Side-chain changes in a nanobody against holo-[acyl-carrier protein] synthase

A surface that mixes greasy and polar groups asks two things of a binder: it must cover the nonpolar side chains closely, and it must offer hydrogen bonds to the polar groups it takes away from water. Such was the site on holo-[acyl-carrier protein] synthase from Bacillaceae, where strands bearing aliphatic and aromatic residues and a lysine lay beside an asparagine-rich loop. The binder was a 123-residue nanobody. All structures and binding outcomes here came from computed models of the complex, and none was measured.

Target sequence: MIMGIGIDITELERWHDNKVSRKVFTHSELQWCKGEPDKYAIIWSIKEAVVKALGTGFRNNITWRDIEVINYQNNYLVKLSENVMNTFKINYNRDVFWVNVTKTNDMVLAQVIWERY

Starting nanobody: QVQLQESGGGLVQAGGSLRLSCTASGRTDIIASMGWFRQAPGKEREFVATVNFVLDRTDYADSVKGRFTISRDNAKNTVYLQMNSLKPEDTAVYYCAASESPSRFTESNVDYWGQGTQVTVSS

Predicted starting complex, target first:
């Protein structure tokens, strides 16, 4: 069953300013990005799309760092904090977050589908 | 490409404990998750516990939460299932399982199976 869908688009130019917020990105995400604007844009857009797929915006105390993006074998995976998992009753054996990213010279598009089996 | 070897099964009295081990060999670099299923006589094989190596999360069937603990020894490519407060209904053949997928750990997503080890819990 599709529980939610989220889409986000961001312009790459926005990410050239070196204003990388530690409120948004986890340590592991910053290490993966290594200062590359395209990678910051990808991580940000995926987090935005995940929040939209959850459908209620932020419920009490959900922050950007509650959603961690992992690059694994050319795929993007969503690692959620215990707070988010408890709030939405998410279980990785039941719930899947499908992630697709399309990048142009100018923009990043992230698409997320939250499916529950 | 991957071989799984279980050990640690046996006979135990109700309330007792057992620790199962599963060691992976071969192409262990492609394994994204490992875990345990069990099959009682006349029943379908059911999920017990899993550790996801990519998402760094464990998960358990409701029937074993609080009693069973899955853990991993990264250096030995081994996962353990510590089974405490065993009940007669825990009697089953326990199968080690591994998946190349970091997604759901379900019977249909399992790529590699062990031979199984018998656990018998007496009253």
């Amino acid at each position: 069953m599709i529980m939610g869908i989220g889409i986000d688009i961001t312009e790459l130019e926005r990410w050239h300013d070196n204003k990388v917020s530690r409120k948004v990105f986890t340590h592991s995400e910053l290490q993966w990005c290594k200062g590359e604007p395209d990678k910051y844009a990808i991580i940000w857009s995926i987090k935005e799309a995940v929040v939209k797929a959850l459908g209620t915006g932020f419920r009490n105390n959900i922050t950007w760092r509650d959603i961690e993006v992992i690059n694994y074998q050319n795929n993007y995976l969503v690692k959620l904090s215990e707070n988010v998992m408890n709030t939405f009753k998410i279980n990785y054996n039941r719930d899947v977050f499908w992630v697709n990213v399309t990048k142009t010279n100018d923009m990043v598009l992230a698409q997320v589908i939250w499916e529950r089996y | 490409q991957v071989q799984l070897q279980e050990s640690g099964g046996g006979l135990v009295q109700a309330g007792g404990s057992l620790r199962l081990s599963c060691t992976a060999s071969g192409r262990t670099d492609i394994i994204a998750s490992m875990g345990w299923f069990r099959q009682a006589p006349g029943k379908e094989r059911e999920f017990v516990a899993t550790v996801n190596f990519v998402l760094d999360r464990t998960d358990y069937a409701d029937s074993v939460k609080g009693r069973f603990t899955i853990s991993r020894d990264n250096a030995k490519n081994t996962v353990y299932l510590q089974m405490n407060s065993l009940k007669p209904e825990d009697t089953a053949v326990y199968y080690c399982a591994a998946s190349e997928s970091p997604s759901r750990f379900t019977e249909s997503n399992v790529d590699y199976w062990g031979q199984g080890t018998q656990v018998t819990v007496s009253s």

Residues are numbered sequentially along each chain, without an antibody numbering scheme. At the start, the nanobody's V54 in CDR2 and P102 in CDR3 both lay against target Y72 and L77, while its L55 rested on target K79 and Y92. Its R57 hydrogen-bonded to the backbone of target L80, and its D59 to target N91. Target N93 met the nanobody's F47, R104 and F105. Each design changed one nanobody residue in the running best, which at first was this starting sequence.

Design 1. In the P102L variant, predicted recognition of the target was far poorer than in the running best. The CDR3 proline had sat against target Y72 and L77, and with leucine the complex could not be modelled with confidence. Both residues are nonpolar, so the spot probably needed something more particular, such as proline's compact ring or its restraint on the backbone.

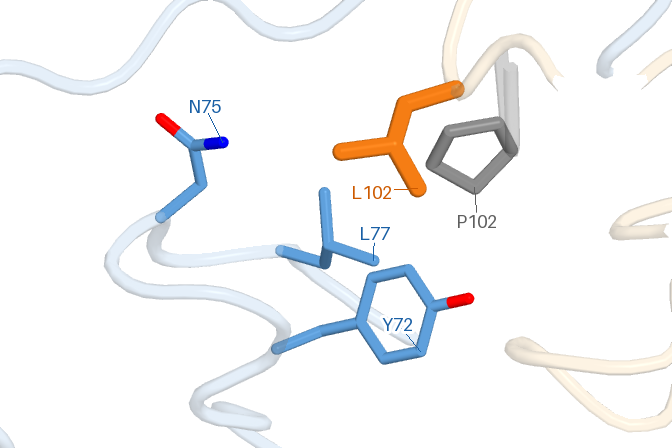
P102L beside target Y72, N75 and L77, with the old side chain in gray, the new one in orange and target residues in blue. Only one of the repeated predictions is pictured each time, with dashes for its possible hydrogen bonds; the description keeps to bonds found in a majority of the models.

Design 2. The predicted affinity of the S101R variant, set against the running best, came out about even. Neither serine nor arginine made a lasting contact with the target from this CDR3 position. A long, charged side chain was apparently tolerated but found no partner, and the change was not kept.

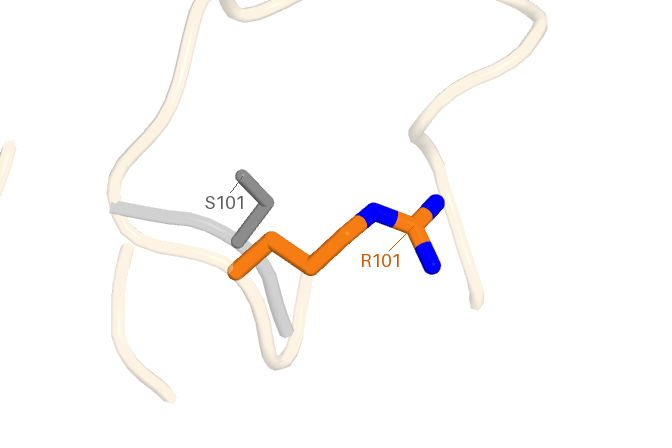
S101R, with no target residue near enough to be drawn.

Design 3. It was D56N that came next, and predicted binding worsened sharply. The CDR2 aspartate had only grazed target K79, yet the asparagine variant had no reliable placement on the target. Asparagine keeps the size and drops the negative charge, so attraction to the lysine may have mattered even without close contact.

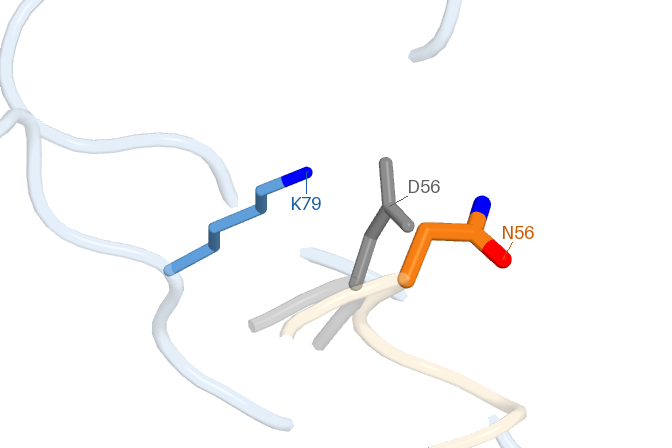
D56N beside target K79.

Design 4. With T50S, modelled recognition was poorer than in the running best. This CDR2 threonine had been at the very edge of target N93, and serine left the binding arrangement uncertain. The lost methyl group may have supported neighbouring nanobody residues, since so faint a contact hardly explained the result.

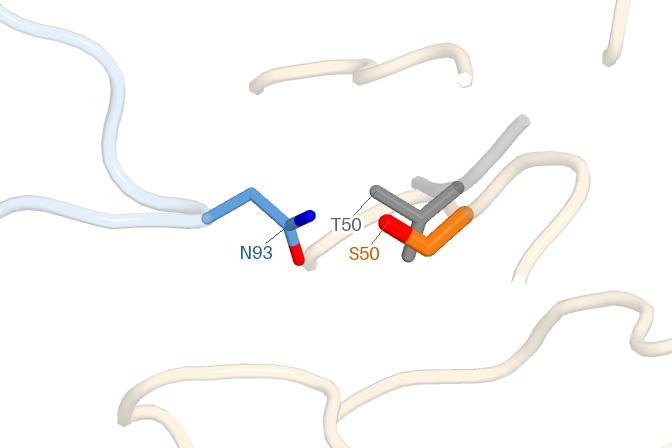
T50S beside target N93.

Design 5. The computed affinity of the F105L variant came out far behind the running best. F105, in CDR3, had hydrogen-bonded to target N93 through its backbone, and the leucine variant gave no trustworthy complex. Leucine has the same backbone groups, which suggests that the phenyl ring helped hold the loop where the bond could form.

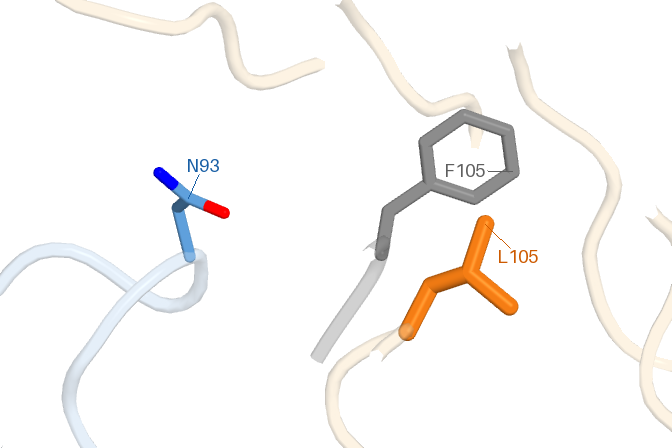
F105L beside target N93.

Design 6. The next change was F53W, and predicted binding worsened. The CDR2 phenylalanine had no persistent target contact, and with tryptophan the model did not settle on a position for the nanobody. The contacts offered no explanation, though a larger ring could have disturbed the adjacent V54 and L55.

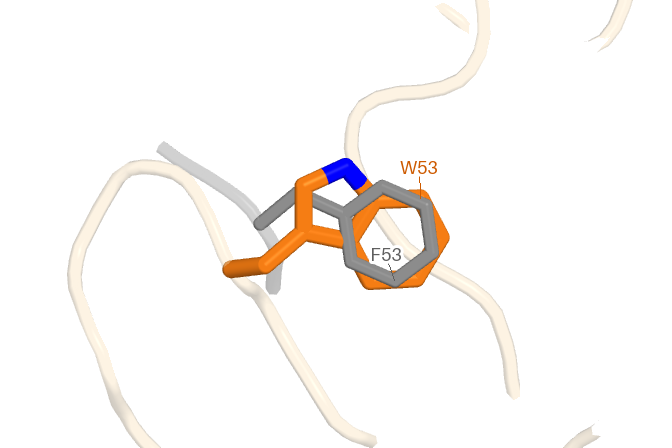
F53W, with no target residue within drawing range.

Design 7. In the R104G variant, predicted recognition was poorer than in the running best. The CDR3 arginine had lain against target N93, V96 and Y117, a reminder that this charged residue also offers a long surface for packing. Glycine removes that surface and loosens the backbone, and no dependable binding geometry emerged.

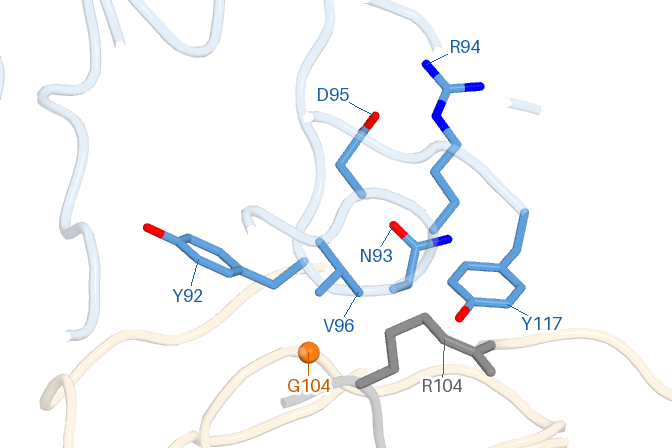
R104G with target Y92, N93, R94, D95, V96 and Y117.

Design 8. The modelled affinity of R104S came out behind the running best. Of arginine's target partners, serine kept only V96. Elsewhere in the nanobody, T106 reached target Y117, D59 met target Y92, and L55 traded target K79 for L77, while F105 lost its backbone hydrogen bond to target N93. These rearrangements apparently could not make up for arginine's reach.

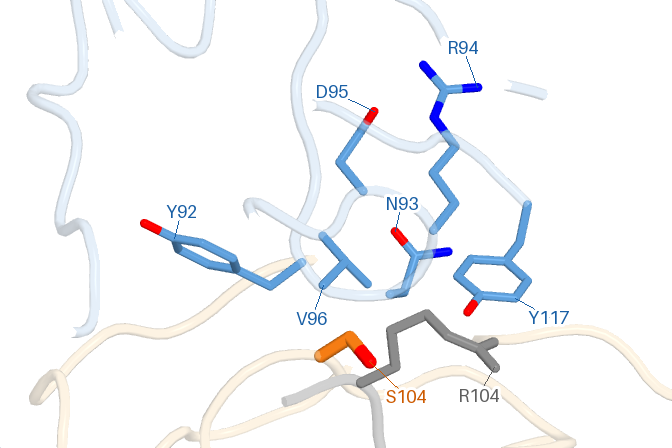
R104S with target Y92, N93, R94, D95, V96 and Y117.

Design 9. It was P102A that followed, and predicted binding worsened greatly. Proline's contacts with target Y72 and L77 gave way to a complex too uncertain to interpret. Since a smaller side chain had now fared as badly as a larger one, the ring's shape or rigidity seemed the likely requirement.

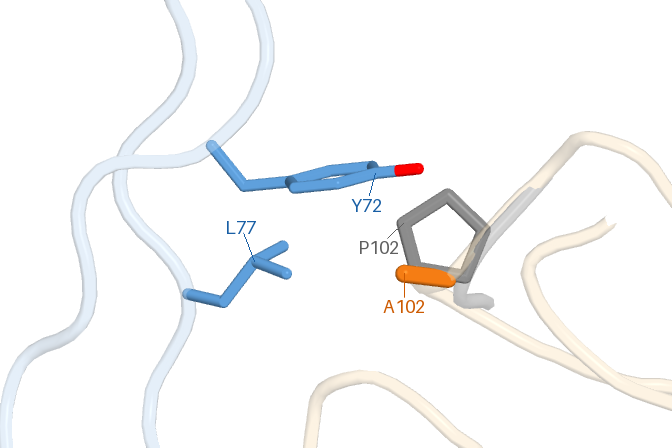
P102A beside target Y72 and L77.

Design 10. In the A32G variant, computed recognition was about equal to that of the running best. Alanine and glycine alike only brushed target Y72 from CDR1, so the methyl group seemed to contribute little. The starting sequence remained the running best.

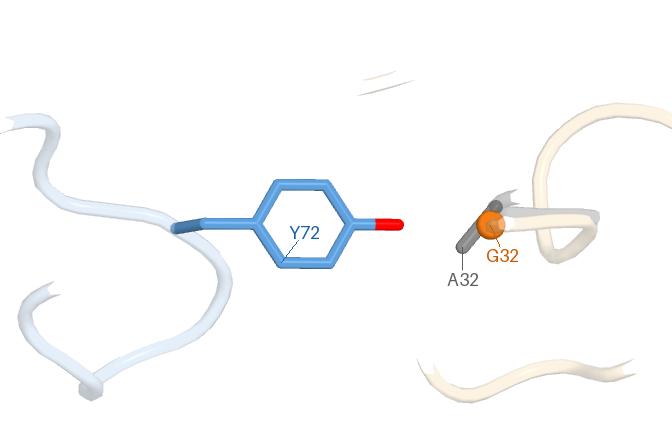
A32G beside target Y72.

Design 11. Set against the running best, the predicted affinity of D111N came out behind. This CDR3 aspartate had no regular partner on the target, yet the asparagine variant could not be placed convincingly. Direct contacts did not account for this; the charge may have helped organize the loop.

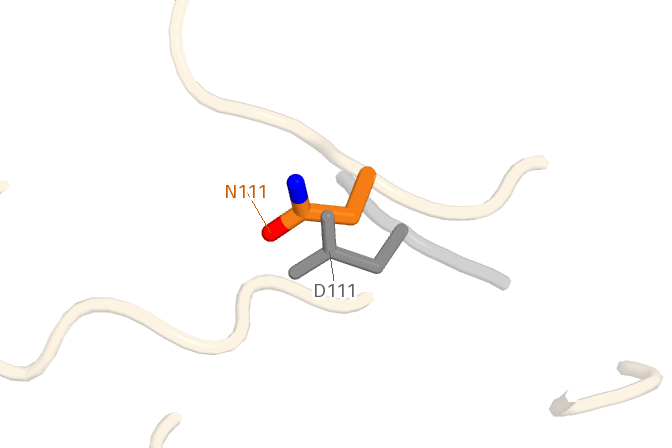
D111N, with no target residue close enough to appear.

Design 12. The next change was L55Y, and predicted binding improved. The CDR2 leucine had rested on target K79 and Y92, and tyrosine kept both while adding target L77. A broad ring can cover a leucine, the hydrocarbon stem of a lysine and another aromatic at once, and its hydroxyl suits a partly polar setting. L55Y was carried forward as the running best.

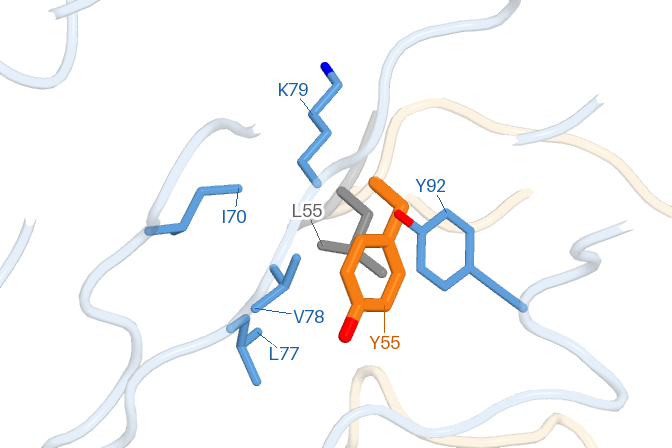
L55Y among target I70, L77, V78, K79 and Y92.

Design 13. In the S33Y variant, predicted recognition was far poorer than in the running best. The CDR1 serine had made no sustained contact, whereas tyrosine hydrogen-bonded to target N93, and nanobody D56 gained a salt bridge with target K79. However, nanobody F105 lost its backbone bond to N93. The bulky newcomer may have displaced a more valuable interaction, so new contacts have to be weighed against lost ones.

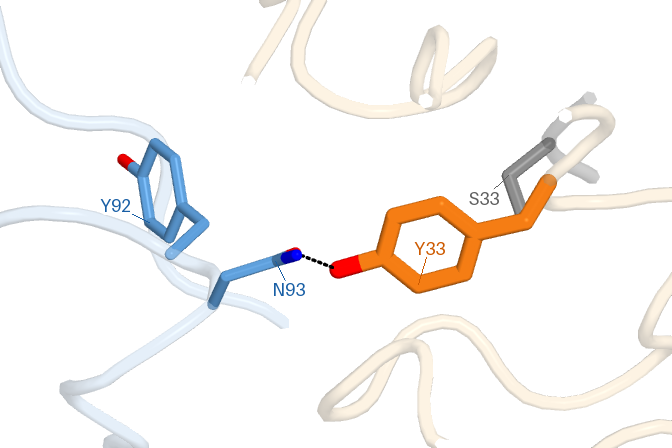
S33Y beside target Y92 and N93.

Design 14. The computed affinity of P102L, now made with Y55 in place, came out far behind the running best. Proline had still been lying against target Y72 and L77, and leucine again yielded no credible complex. The added CDR2 contact evidently did not relieve the need for proline.

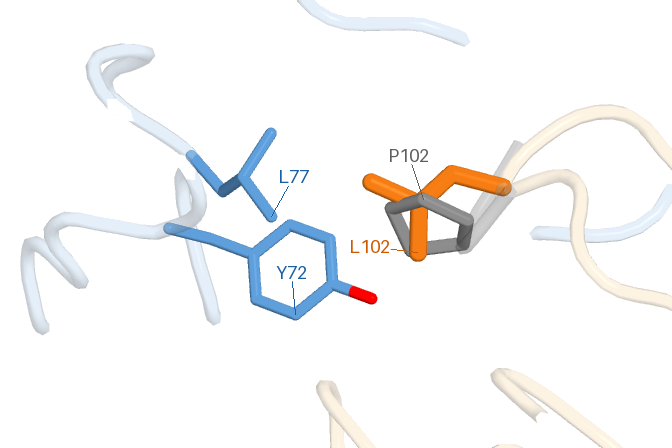
P102L beside target Y72 and L77.

Design 15. It was A32V that came next, and modelled binding worsened. Valine turned alanine's glancing contact with target Y72 into real packing, and nanobody D56 formed a salt bridge with target K79. These gains did not explain the decline. Given that glycine had been tolerated, a branched side chain may have crowded the site or strained CDR1.

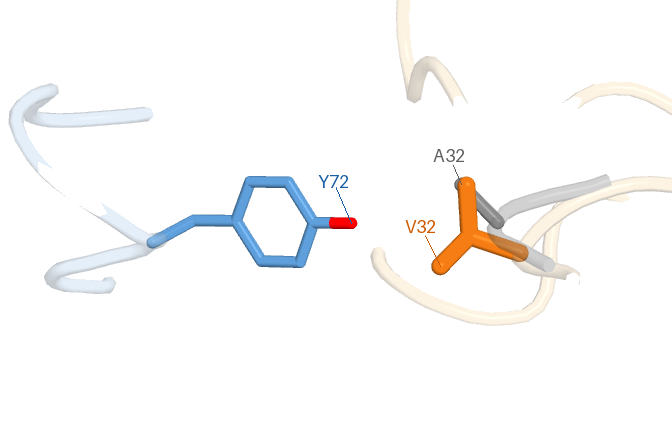
A32V beside target Y72.

Design 16. With R104T, predicted recognition was far poorer than in the running best. Arginine's contacts with target N93, V96 and Y117 were replaced by an unresolved binding arrangement. Threonine, like glycine and serine, is probably too short to span those residues, although length alone did not explain why this loss was larger.

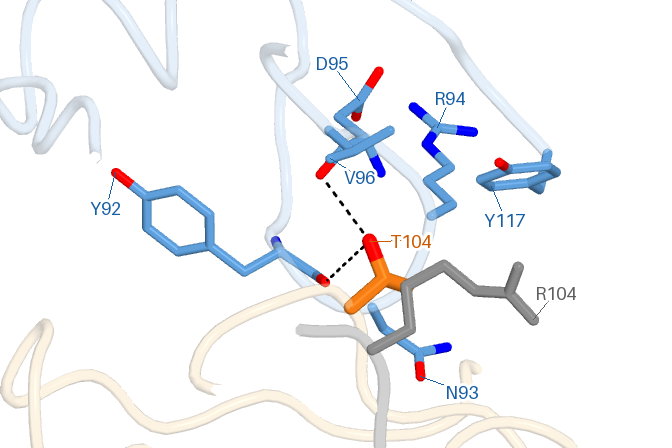
R104T with target Y92, N93, R94, D95, V96 and Y117.

Design 17. The predicted affinity of Y55F came out behind the running best. Phenylalanine kept tyrosine's contacts with target L77, K79 and Y92. Nanobody R104 gained a backbone-to-backbone hydrogen bond with target Y92, while nanobody D59 lost a contact it had been making with target N93. The comparison isolated the hydroxyl as useful, perhaps for solvating or positioning the ring, though no hydrogen bond from it was identified.

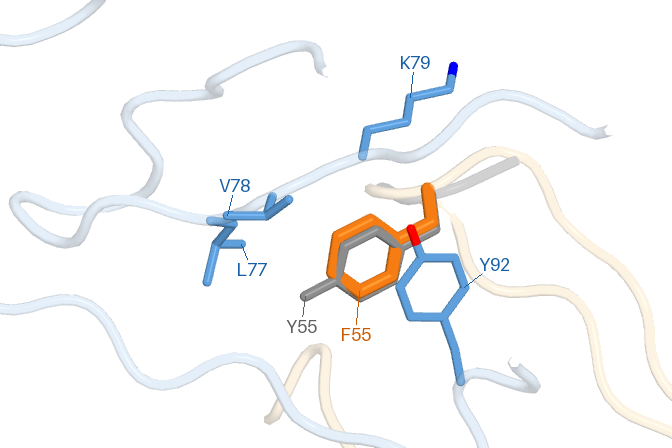
Y55F among target L77, V78, K79 and Y92.

Design 18. The next change was S103H, and predicted binding improved. The CDR3 serine had scarcely reached target V96, whereas histidine lay against both V96 and W98 of the target. The backbone bond between nanobody R104 and target Y92 also appeared. That bond had accompanied a decline in Y55F, so the flat imidazole covering a valine and a tryptophan was the likelier source of the gain. S103H joined L55Y in the running best.

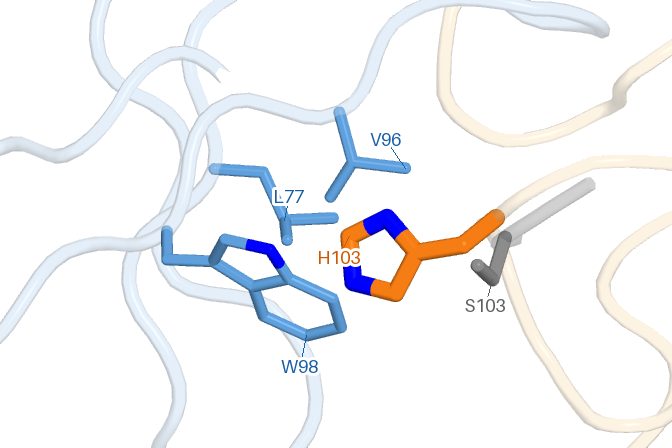
S103H among target L77, V96 and W98.

Design 19. In the F105Y variant, predicted recognition was poorer than in the running best. The backbone hydrogen bond to target N93 dwindled to a marginal contact. Together with F105L, this suggested that the loop's position depended on a plain phenyl ring, with even an added hydroxyl enough to shift it.

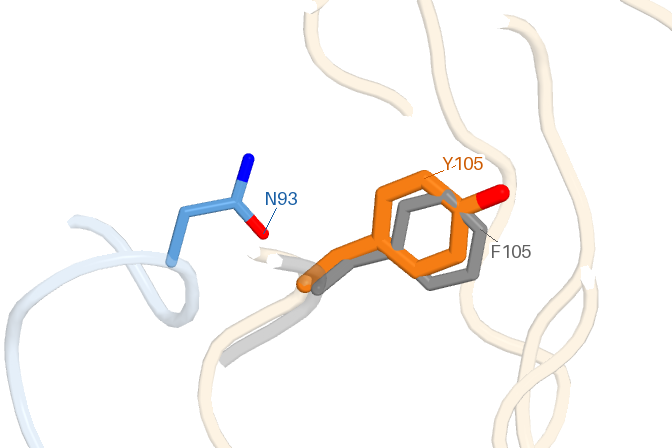
F105Y beside target N93.

The best design overall was design 18, carrying L55Y and S103H. Its predicted binding was far better than that of the starting nanobody, and its interface was modelled with moderate confidence.

Final nanobody: QVQLQESGGGLVQAGGSLRLSCTASGRTDIIASMGWFRQAPGKEREFVATVNFVYDRTDYADSVKGRFTISRDNAKNTVYLQMNSLKPEDTAVYYCAASESPHRFTESNVDYWGQGTQVTVSS

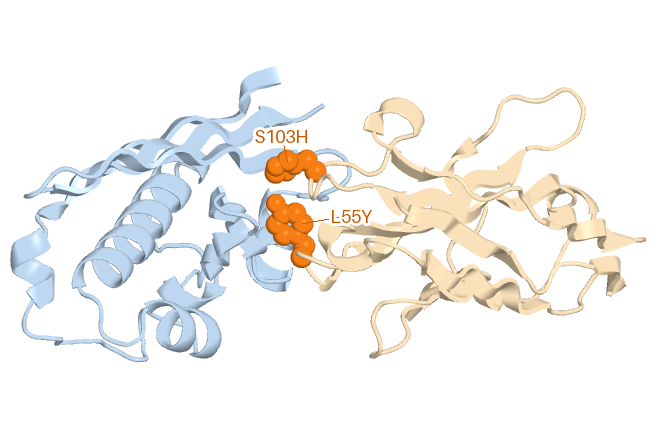
The whole final complex, with the target in pale blue, the nanobody in pale orange and the side chains that differ from the start as orange spheres.

The predictions favored an interface carried by CDR2 and CDR3, with rings laid over the target's strands. Tyrosine at nanobody position 55 covered target L77, K79 and Y92, and was preferred to both leucine and phenylalanine. Histidine at 103 covered target V96 and W98. Proline at 102 sat on target Y72 and L77, with nanobody V54 also meeting Y72.

Along the target's polar loop, the predictions favored a long arginine at nanobody position 104, spanning target N93, V96 and Y117, and phenylalanine at 105, with its backbone bonded to N93. Nanobody D59 hydrogen-bonded to target N91 and N93. Nanobody R57 bonded to the backbone of target L80 and lay against target M85 and Y92, though its positive charge sat close to target K79. Neither R57 nor D59 was varied, so their best side chains remained unknown.

The predictions argued against replacing nanobody P102 or F105, shortening R104, neutralizing D56 or D111, trimming T50, or adding bulk at 32, 33 or 53. Glycine at 32 and arginine at 101 were tolerated without benefit. What they favored was enlarging a side chain that already faced nonpolar target surface into a ring with some polarity, while preserving the loop shapes and the hydrogen bonds to target N93.